# Side-chain substitutions in a minibinder against a Streptomyces SCP2 domain-containing protein

Target, an SCP2 domain-containing protein from Streptomyces (possibly one domain of it): MVTTSGTASFPDESWIGRWIEHVWKDPELCHTGRFSNFLIELVVSDGREIKLTYRAGTLALGDSEESDGETLTLCADLHTWTELFHGPPQPLRHDLLALLKHSQGIELRKGRLTLIRNLRVITRLVELGKNVEIH

Starting minibinder, 87 residues: MSRQEELLRFEDRILEEIRREEEISIETVKRLLKELYRRYPDLPLNPHGPRSEEDFSFALDFLSDEDDPYILSEYVRGIIRAFFRIQ

Predicted starting complex, target first:
Amino acid sequence: MVTTSGTASFPDESWIGRWIEHVWKDPELCHTGRFSNFLIELVVSDGREIKLTYRAGTLALGDSEESDGETLTLCADLHTWTELFHGPPQPLRHDLLALLKHSQGIELRKGRLTLIRNLRVITRLVELGKNVEIH
Amino acid sequence: MSRQEELLRFEDRILEEIRREEEISIETVKRLLKELYRRYPDLPLNPHGPRSEEDFSFALDFLSDEDDPYILSEYVRGIIRAFFRIQ
């Protein structure tokens, strides 16, 4: 029997819930993202997929059907996601953009325009996820 | 003239270059964006966004595969807002 107890990390729903809480509490992101509306899909190479909707300072777990076609899809193995959100940061792999440049990092599967239009918001979203404590 | 007004005027010049489109040069647009980046090395960089010249160059690579002038304009606006503070 394999039991994972006491650890709330990406992509656990409890960890995502705390990430969502950090997002709406961040005054910079609430201002910067006040006109942003997009779906972000975080895909783990093992097939798991996390869909989050960002709308005007609020991140919510759920489907993109109301995002009006702005979708960003990012793919990586679990090790890479764990490194991004939970660290420790490694040279040339220390943040989202570094991993997007890296040959064994994060793949931008869909949403080139969505990424660039909302780059400040998206990079801040990821940085706020790093601040969520693991228990 | 404030530095933010200069930034927005420079943005407008880049956007006008794209919209005139008879012979859009992506390399000219990239060169202008690099010139803008060098002109404002201390101000007004986004304190919570991408910060390195390598990140900036990576963002510029998004322009290379696009030939729609309105989409290119959206990339330019996004890049400027990611790397510079505009009120």
């Amino acid at each position: 029997m394999v039991t994972t107890s006491g650890t709330a990390s990406f992509p656990d729903e409890s960890w995502i819930g705390r990430w969502i809480e950090h997002v709406w509490k961040d005054p910079e992101l609430c201002h910067t993202g006040r006109f942003s509306n997009f779906l972000i899909e975080l895909v783990v190479s093992d097939g798991r997929e996390i869909k989050l909707t960002y709308r005007a300072g609020t991140l919510a777990l759920g489907d993109s059907e109301e995002s009006d076609g702005e979708t960003l899809t990012l793919c990586a193995d679990l090790h890479t996601w764990t490194e991004l959100f939970h660290g420790p940061p490694q040279p040339l792999r220390h943040d989202l953009l570094a991993l997007l440049k890296h040959s064994q990092g994060i793949e931008l599967r869909k949403g080139r325009l969505t990424l660039i239009r909302n780059l400040r918001v998206i990079t801040r979203l990821v940085e706020l996820g790093k601040n969520v404590e693991i228990h | 003239m404030s530095r933010q007004e200069e930034l927005l005027r420079f943005e407008d010049r880049i956007l006008e270059e794209i919209r005139r489109e008879e012979e859009i040069s992506i390399e000219t647009v990239k060169r202008l964006l690099k010139e803008l980046y060098r002109r404002y090395p201390d101000l007004p960089l986004n304190p919570h966004g991408p910060r390195s010249e390598e990140d900036f160059s990576f963002a510029l690579d998004f322009l290379s595969d696009e030939d729609d002038p309105y989409i290119l304009s959206e990339y330019v606006r996004g890049i400027i807002r990611a790397f510079f503070r505009i009120q």

The site is mostly helical. Target Leu97, Leu100, Leu108, Leu113, Leu115, Ile116 and Leu119 provide a hydrophobic surface, accompanied by the positive charges of Lys101, Arg112, Arg117 and Arg120. The binder meets it with helices 3 and 4 and the loop before helix 3. Every substitution is in the binder.

All structures and binding outcomes here are computational predictions, and none has been measured.

## Variant 1: Phe58Tyr, Tyr75Ile

In the starting design, Phe58 on helix 3 rests against target Leu97, Leu100 and Lys101, while Tyr75 on helix 4 covers target Arg112, Leu113 and Ile116. Computed binding goes down sharply, and no reliable pose emerges. Burying a hydroxyl among leucines could be costly, as could trading a broad ring for a β-branched side chain.

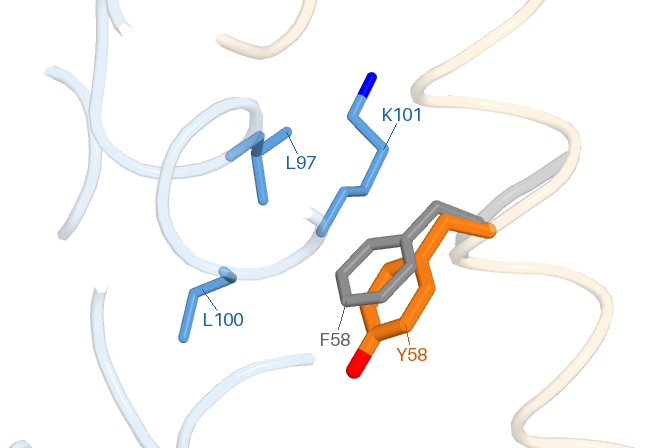
Phe58Tyr laid onto the earlier pose, with the old side chain gray, the new one orange and target Leu97, Leu100 and Lys101 blue. In every panel, a dashed line is a polar contact in that particular model; some don't hold up in repeat predictions, and the text doesn't count them.

## Variant 2: Phe62Tyr, Asp65Trp, Tyr75Phe, Gly78Trp

Phe62 on helix 3 sits among target Leu108, Arg112, Leu115 and Ile116, sharing part of Tyr75's patch. Gly78 on helix 4 grazes target Ile116 and Arg117, and loop residue Asp65 has no steady partner. This is a much poorer predicted binder, which cannot be placed with confidence. The added hydroxyl or either bulky tryptophan may be hard to accommodate.

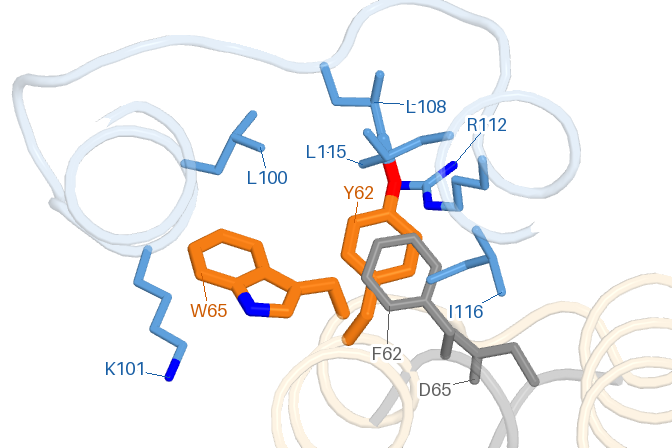
Phe62Tyr and Asp65Trp, with target residues including Leu108, Arg112, Leu115 and Ile116.

## Variant 3: Asp68Glu, Tyr75Phe, Gly78Ala, Ala82Glu

Loop residue Asp68 makes no lasting contact. Along helix 4, Tyr75 covers target Arg112, Leu113 and Ile116, Gly78 skims the surface, and Ala82 touches target Leu119. Computed binding goes up, and all four substitutions enter the running best.

Phe75 keeps the tyrosine's partners, Ala78 settles against target Ile116 and Arg117, and Glu68 stays unengaged. Glu82 lies along target Leu119 and Arg120 and hydrogen-bonds to their backbone. Binder Asp67 also gains a salt bridge to target Arg112, and binder Phe83 reaches target Leu119. The new hydrogen bonds and a gap-filling methyl are plausible contributors, though their effects cannot be separated.

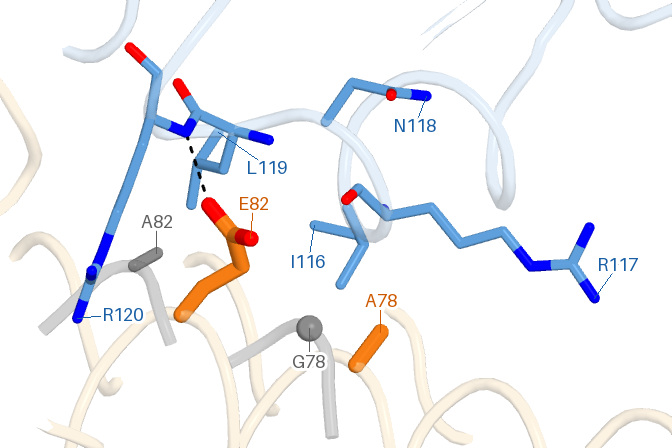
Ala82Glu and Gly78Ala beside target Ile116 through Arg120.

## Variant 4: Pro47His, Asp55Arg

Pro47 sits in the loop without a steady partner, and Asp55 on helix 3 touches target Leu97. The pair gives a better predicted binder and is carried forward in the running best.

The pose shifts, with His47 against target Arg120 and Arg55 against target Leu119 and Thr123. Binder Arg51 forms a salt bridge with target Asp95 and binder Ala59 meets target Ile116, while binder Glu82 stops packing against target Arg120. Arginine's long aliphatic stem may suit this leucine-rich surface better than a short carboxylate, but the histidine could matter as much.

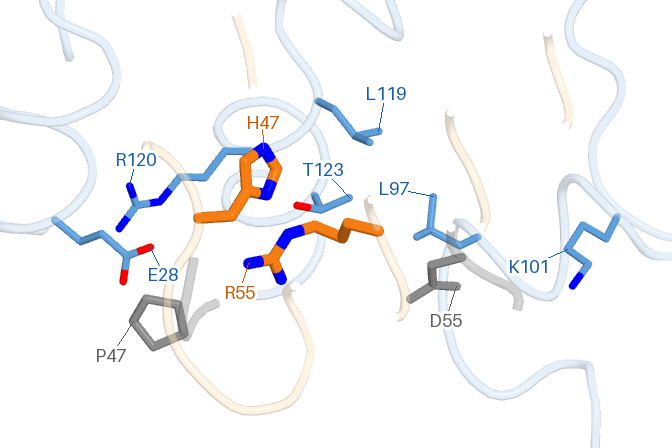
Asp55Arg and Pro47His, with target residues including Leu97, Leu119, Arg120 and Thr123.

## Variant 5: Asn46Asp, Phe58Met, Phe75Leu, Arg85Glu

Phe58 now spans target Leu97, Leu100, Lys101, Leu115 and Leu119, and Phe75 covers target Arg112, Leu113 and Ile116. In the loops, Asn46 makes a backbone hydrogen bond to target Arg120, and Arg85 lies near the like charge of target Arg34. Computed binding falls a long way.

Asp46, Glu85 and binder Glu82 all form salt bridges with target Arg120. However, Met58 retains only target Leu97, and Leu75 loses target Ile116. Extra charge pairs apparently cannot replace the aromatic packing.

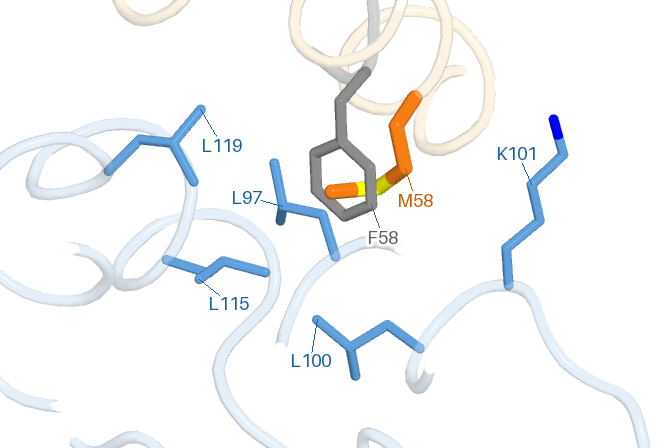
Phe58Met with target Leu97, Leu100, Lys101, Leu115 and Leu119.

## Variant 6: Leu45Phe, Phe58Arg, Ile79Val, Glu82Gln

Loop residue Leu45 brushes target Arg120, and Ile79 on helix 4 brushes target Ile116. Phe58 fills the leucine patch, and Glu82 bonds to the target backbone. The result is a far poorer predicted binder.

In a shifted pose, Arg58 leaves the patch for target Leu92, although Gln82 still bonds to the backbone. Phe45 and Val79 make little or no contact. A charge at a hydrophobic anchor seems the likeliest problem.

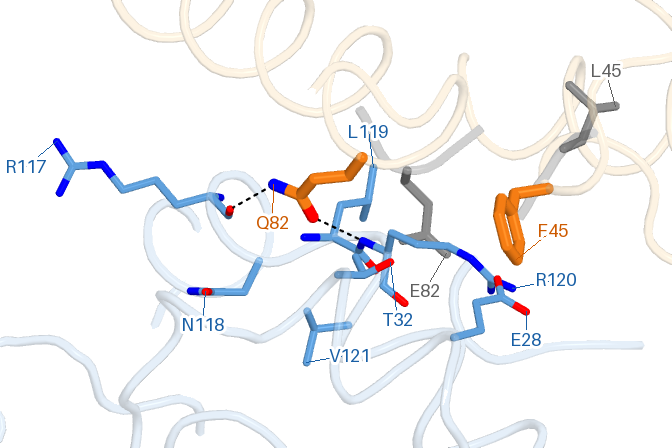
Glu82Gln and Leu45Phe near target Thr32 and Arg117 through Val121, with the old binder laid onto the new pose.

## Variant 7: Asn46Leu, Ala59Phe, Glu74Asp, Arg85Trp

Asn46 bonds to target Arg120, Ala59 on helix 3 touches target Ile116, Glu74 on helix 4 pairs with target Arg117, and Arg85 is near target Arg34. Computed binding goes down.

Phe59 reaches target Leu97, Leu115, Ile116 and Leu119, but binder Phe58 loses target Leu115 and binder Phe62 loses target Ile116, so the new ring may compete with its neighbors. The shorter Asp74 touches target Leu113 instead of making the salt bridge, and Leu46 and Trp85 find no steady partner.

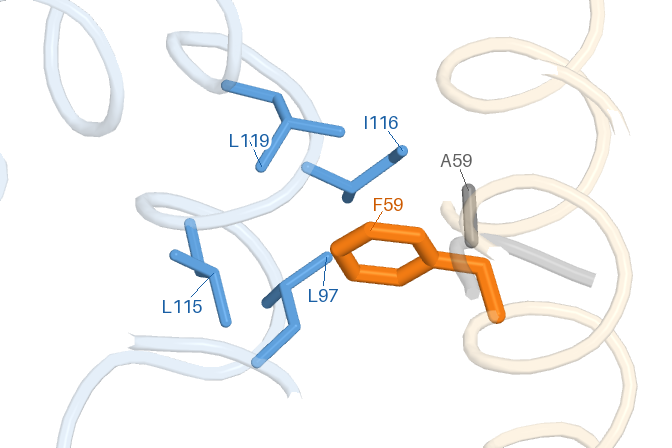
Ala59Phe with target Leu97, Leu115, Ile116 and Leu119.

## Variant 8: Arg20Ser, Ile86Pro

Neither Arg20 on helix 1 nor Ile86 near the C-terminus holds a target contact. Predicted binding drops steeply. Pro86 just grazes target Phe35, and binder Ala78 loses target Ile116. These small contact changes do not explain so large a drop.

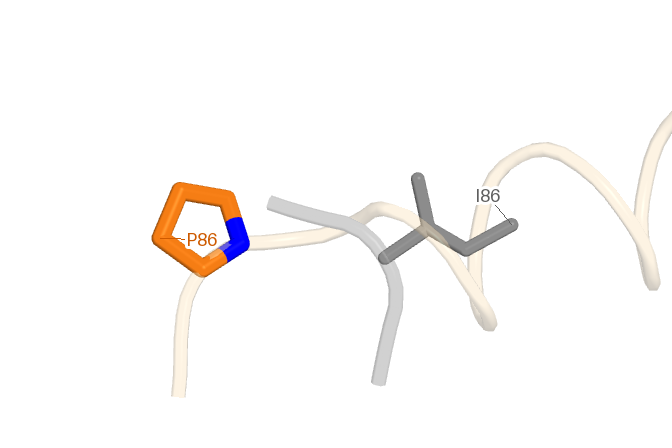
Ile86Pro, with the old binder laid onto the new pose and no target residue near enough to draw.

## Variant 9: His47Asp, Phe58Ile, Glu82Trp, Arg85Glu

His47 leans on target Arg120, Phe58 occupies the leucine patch, Glu82 bonds to the target backbone, and Arg85 neighbors target Arg34. Together the substitutions make a much poorer predicted binder.

Ile58 keeps only target Leu97 and Lys101, Asp47 and Trp82 hardly reach target Arg120, and Glu85 is unpaired. Losing hydrophobic coverage and hydrogen bonds together probably accounts for the result.

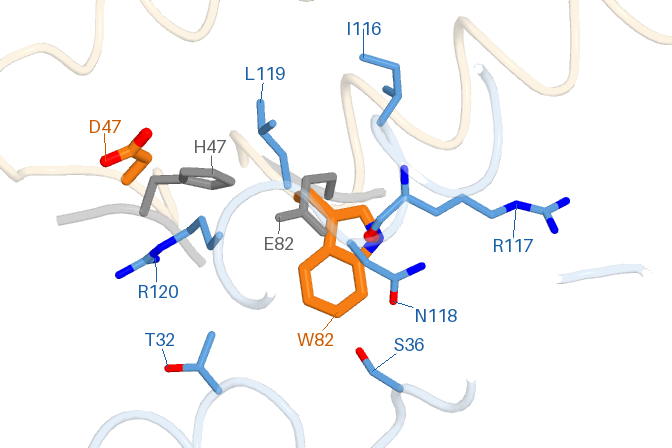
Glu82Trp and His47Asp with target Thr32, Ser36 and Ile116 through Arg120.

## Variant 10: Ala59Val, Ile86Pro

Ala59 touches target Ile116, while Ile86 has no regular partner. Computed binding declines. Val59 keeps the same contact and Pro86 makes none, so the contacts leave the cause open. Valine's weaker preference for helices is one possibility.

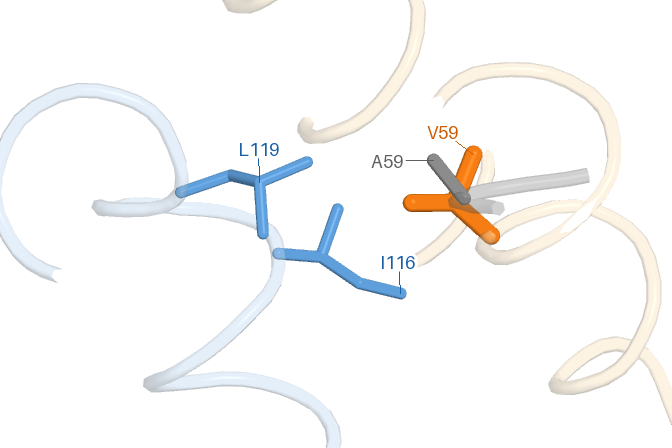
Ala59Val beside target Ile116 and Leu119.

## Variant 11: Phe62Met, Glu74Leu, Ala78Asp, Glu82Pro

Phe62 nestles among target Leu108, Arg112, Leu115 and Ile116. Glu74 pairs with target Arg117, Ala78 touches target Ile116, and Glu82 bonds to the target backbone. Computed binding goes far down.

The pose moves, Met62 loses both leucines, and Asp78 rests against target Arg117. The salt bridge from position 74 and the hydrogen bonds from 82 disappear. Any of these losses could matter, and proline may also distort helix 4.

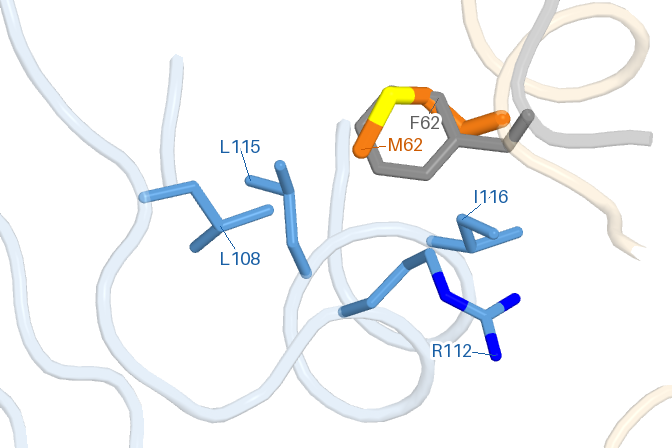
Phe62Met with target Leu108, Arg112, Leu115 and Ile116.

## Variant 12: Leu45Ser, Glu54Gln, Asp67Gly, Phe75Leu

Leu45 skims target Arg120, and Glu54 on helix 3 lies near the like charge of target Asp95. Asp67 pairs with target Arg112, which Phe75 also covers. This variant is a far poorer predicted binder, with no dependable pose. Any relief of repulsion is presumably outweighed by removing the salt bridge and the ring.

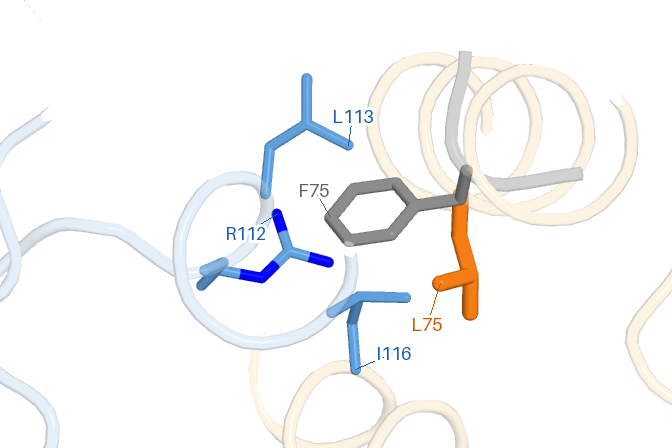
Phe75Leu laid onto the earlier pose, with target Arg112, Leu113 and Ile116.

## Variant 13: Asp67Pro, Arg85Asn

Both loop residues sit by target arginines, Asp67 pairing with Arg112 and Arg85 lying near Arg34. Computed binding goes down. Neither replacement holds a contact, and binder Ala59 loses target Ile116, although binder Asn46 gains packing on target Arg120. The lost salt bridge may be worth more than the repulsion removed.

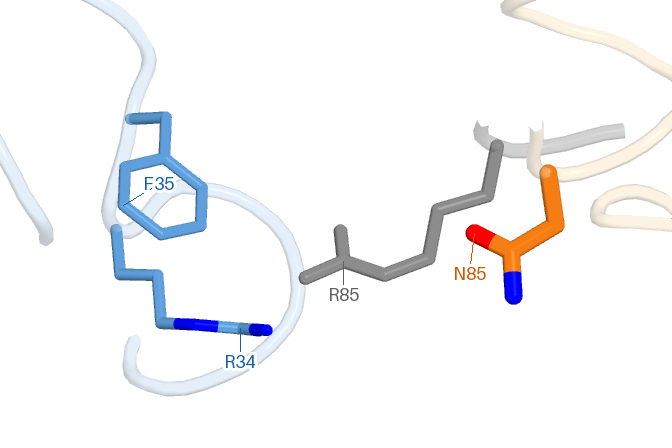
Arg85Asn with target Arg34 and Phe35.

## Variant 14: His47Ser, Ile79Tyr

His47 lies against target Arg120, and Ile79 only brushes target Ile116. Predicted binding is much weaker. Ser47 loses the arginine, Tyr79 remains marginal, and binder Ala59 comes off target Ile116. The histidine contact may matter, or tyrosine may disturb the binder's own packing.

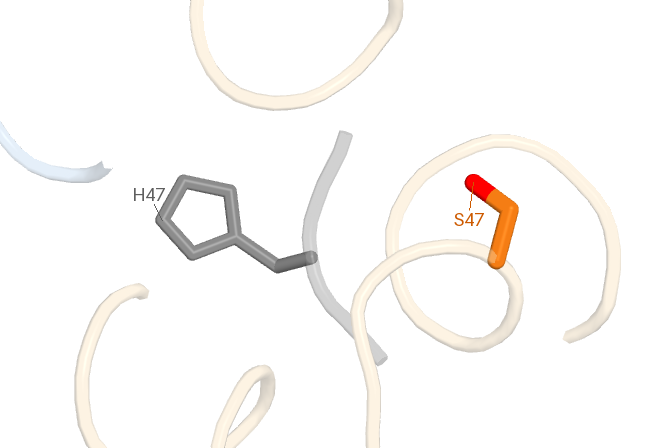
His47Ser, with the old binder laid onto the new pose and no target residue within drawing range.

## Variant 15: Leu45Phe, Glu82Tyr

Leu45 grazes target Arg120, while Glu82 bonds to the backbone of target Leu119 and Arg120. Computed binding falls sharply. Phe45 remains peripheral, and Tyr82 lies against both target residues without the hydrogen bonds. This suggests that packing alone is insufficient at 82, though Phe45 may contribute to the loss.

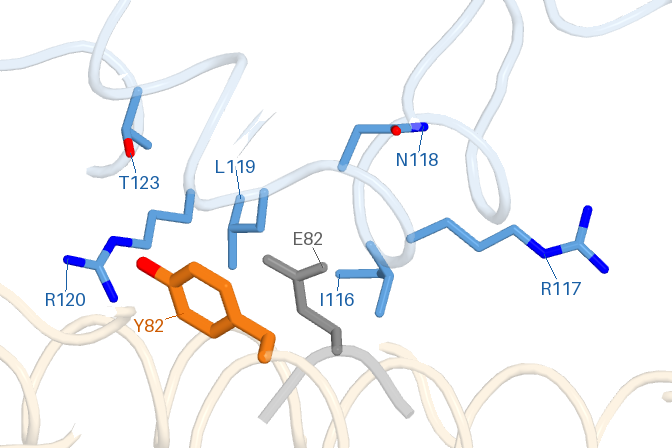
Glu82Tyr with target Ile116 through Arg120 and Thr123.

## Variant 16: His47Glu, His48Phe

Both loop histidines rest on target Arg120. Computed binding is essentially unchanged, and the running best keeps its histidines.

Glu47 preserves the packing and adds a salt bridge to that arginine, which binder Glu82 now pairs with too. Phe48 touches target Leu119 and Arg120, while binder Ala59 loses target Ile116. Exposed salt bridges often yield little because water competes for the charges, which may apply here.

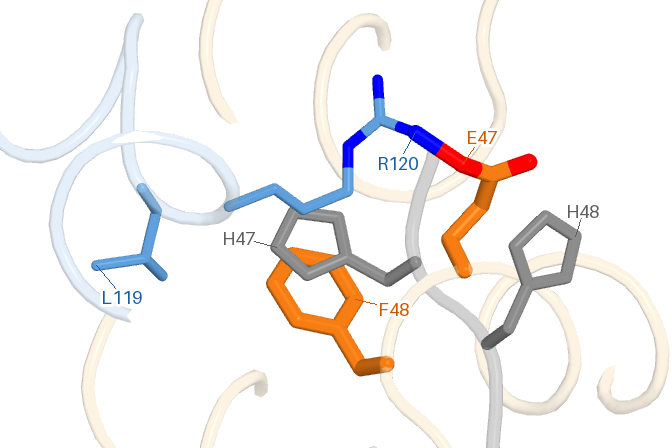
His48Phe and His47Glu beside target Leu119 and Arg120.

## Variant 17: Arg51Ile, Glu82Asp

Arg51 on helix 3 pairs with target Asp95, and Glu82 bonds to the backbone of target Leu119 and Arg120. A much poorer predicted binder results. Ile51 cannot make the salt bridge, and Asp82 still bonds to target Arg120 but loses Leu119. Aspartate may be one methylene too short, although the missing charge pair could matter equally.

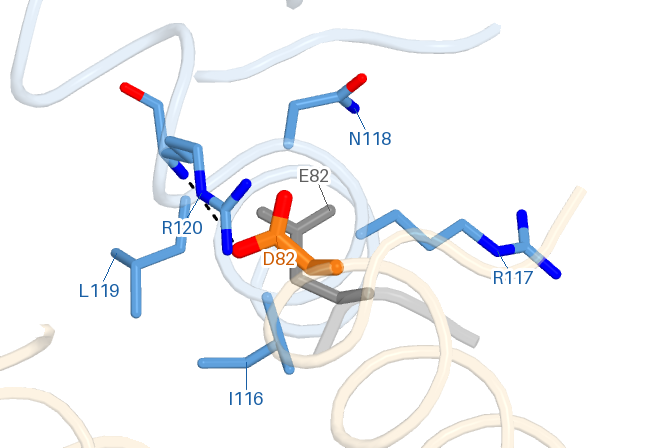
Glu82Asp with target Ile116 through Arg120.

## Variant 18: Asn46Thr, Phe58His, Asp67Tyr, Glu82Asp

Asn46 and Glu82 hydrogen-bond to target Arg120, Phe58 covers the leucine patch, and Asp67 pairs with target Arg112. Computed binding drops heavily, leaving the pose uncertain. A polar ring among leucines, a removed charge and a shortened carboxylate are all plausible causes.

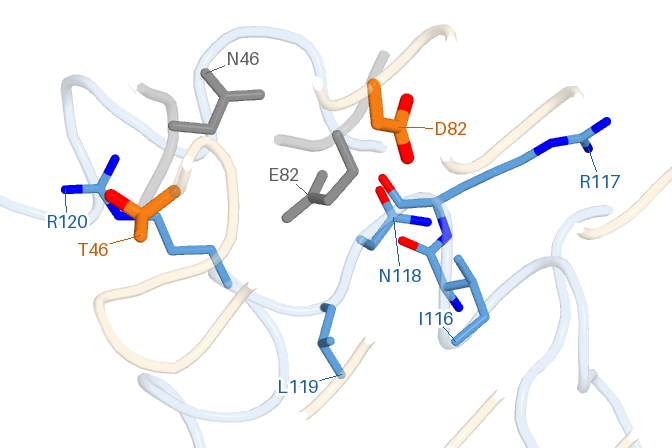
Glu82Asp and Asn46Thr laid onto the earlier pose, with target Ile116 through Arg120.

## Variant 19: Arg51Tyr, Glu74Ile, Phe75Met, Glu82Met

Arg51 and Glu74 pair with target Asp95 and Arg117, respectively. Phe75 covers target Arg112, Leu113 and Ile116, and Glu82 bonds to the target backbone. The variant is a far poorer predicted binder and has no trustworthy pose. Uncharged, largely hydrophobic replacements probably cannot supply the polar contacts that help orient the helices.

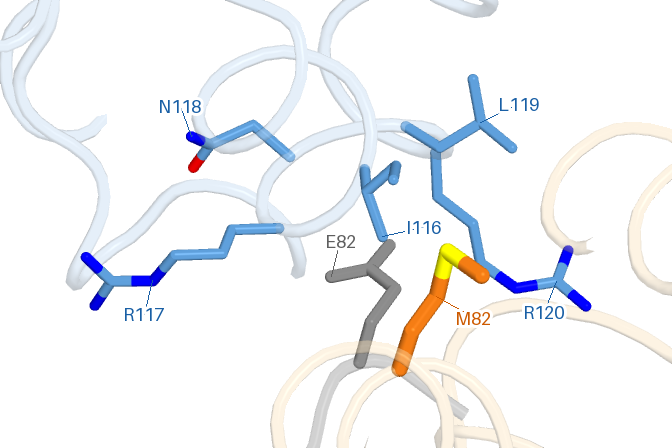
Glu82Met laid onto the earlier pose, with target Ile116 through Arg120.

## The overall best design

Variant 4 is the overall best, carrying Pro47His, Asp55Arg, Asp68Glu, Tyr75Phe, Gly78Ala and Ala82Glu. It is a far better predicted binder than the start, with a confidently modelled interface.

Final sequence: MSRQEELLRFEDRILEEIRREEEISIETVKRLLKELYRRYPDLPLNHHGPRSEERFSFALDFLSDEDEPYILSEFVRAIIREFFRIQ

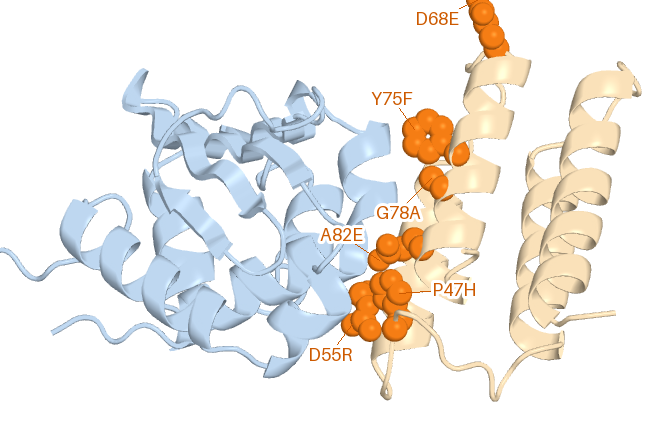
The whole final complex, with the target pale blue, the binder pale orange and side chains that differ from the start as orange spheres.

## What this target wants from a binder

The predictions favor phenylalanines at binder positions 58, 62 and 75, spread across the target's leucines and Ile116. Every variant that replaces one of these phenylalanines has much lower computed binding, though always alongside other substitutions. Beside the rings, alanine is favored at 59 and 78, where larger side chains may crowd the interface.

The favored polar anchor is binder Glu82, which reaches the backbone of target Leu119 and Arg120. Around it, the best model pairs binder Arg51, Asp67 and Glu74 with target Asp95, Arg112 and Arg117, respectively, and lays binder Arg55 against target Leu119 and Thr123. Binder positions 47 and 48 appear more tolerant, accepting glutamate and phenylalanine together while still packing on target Arg120.

The predictions disfavor trading aromatic coverage for extra salt bridges, putting polar groups into the leucine patch, and making position 82 shorter or hydrophobic. Variants with new prolines at 67, 82 or 86 also fare worse, so even positions with little target contact deserve care.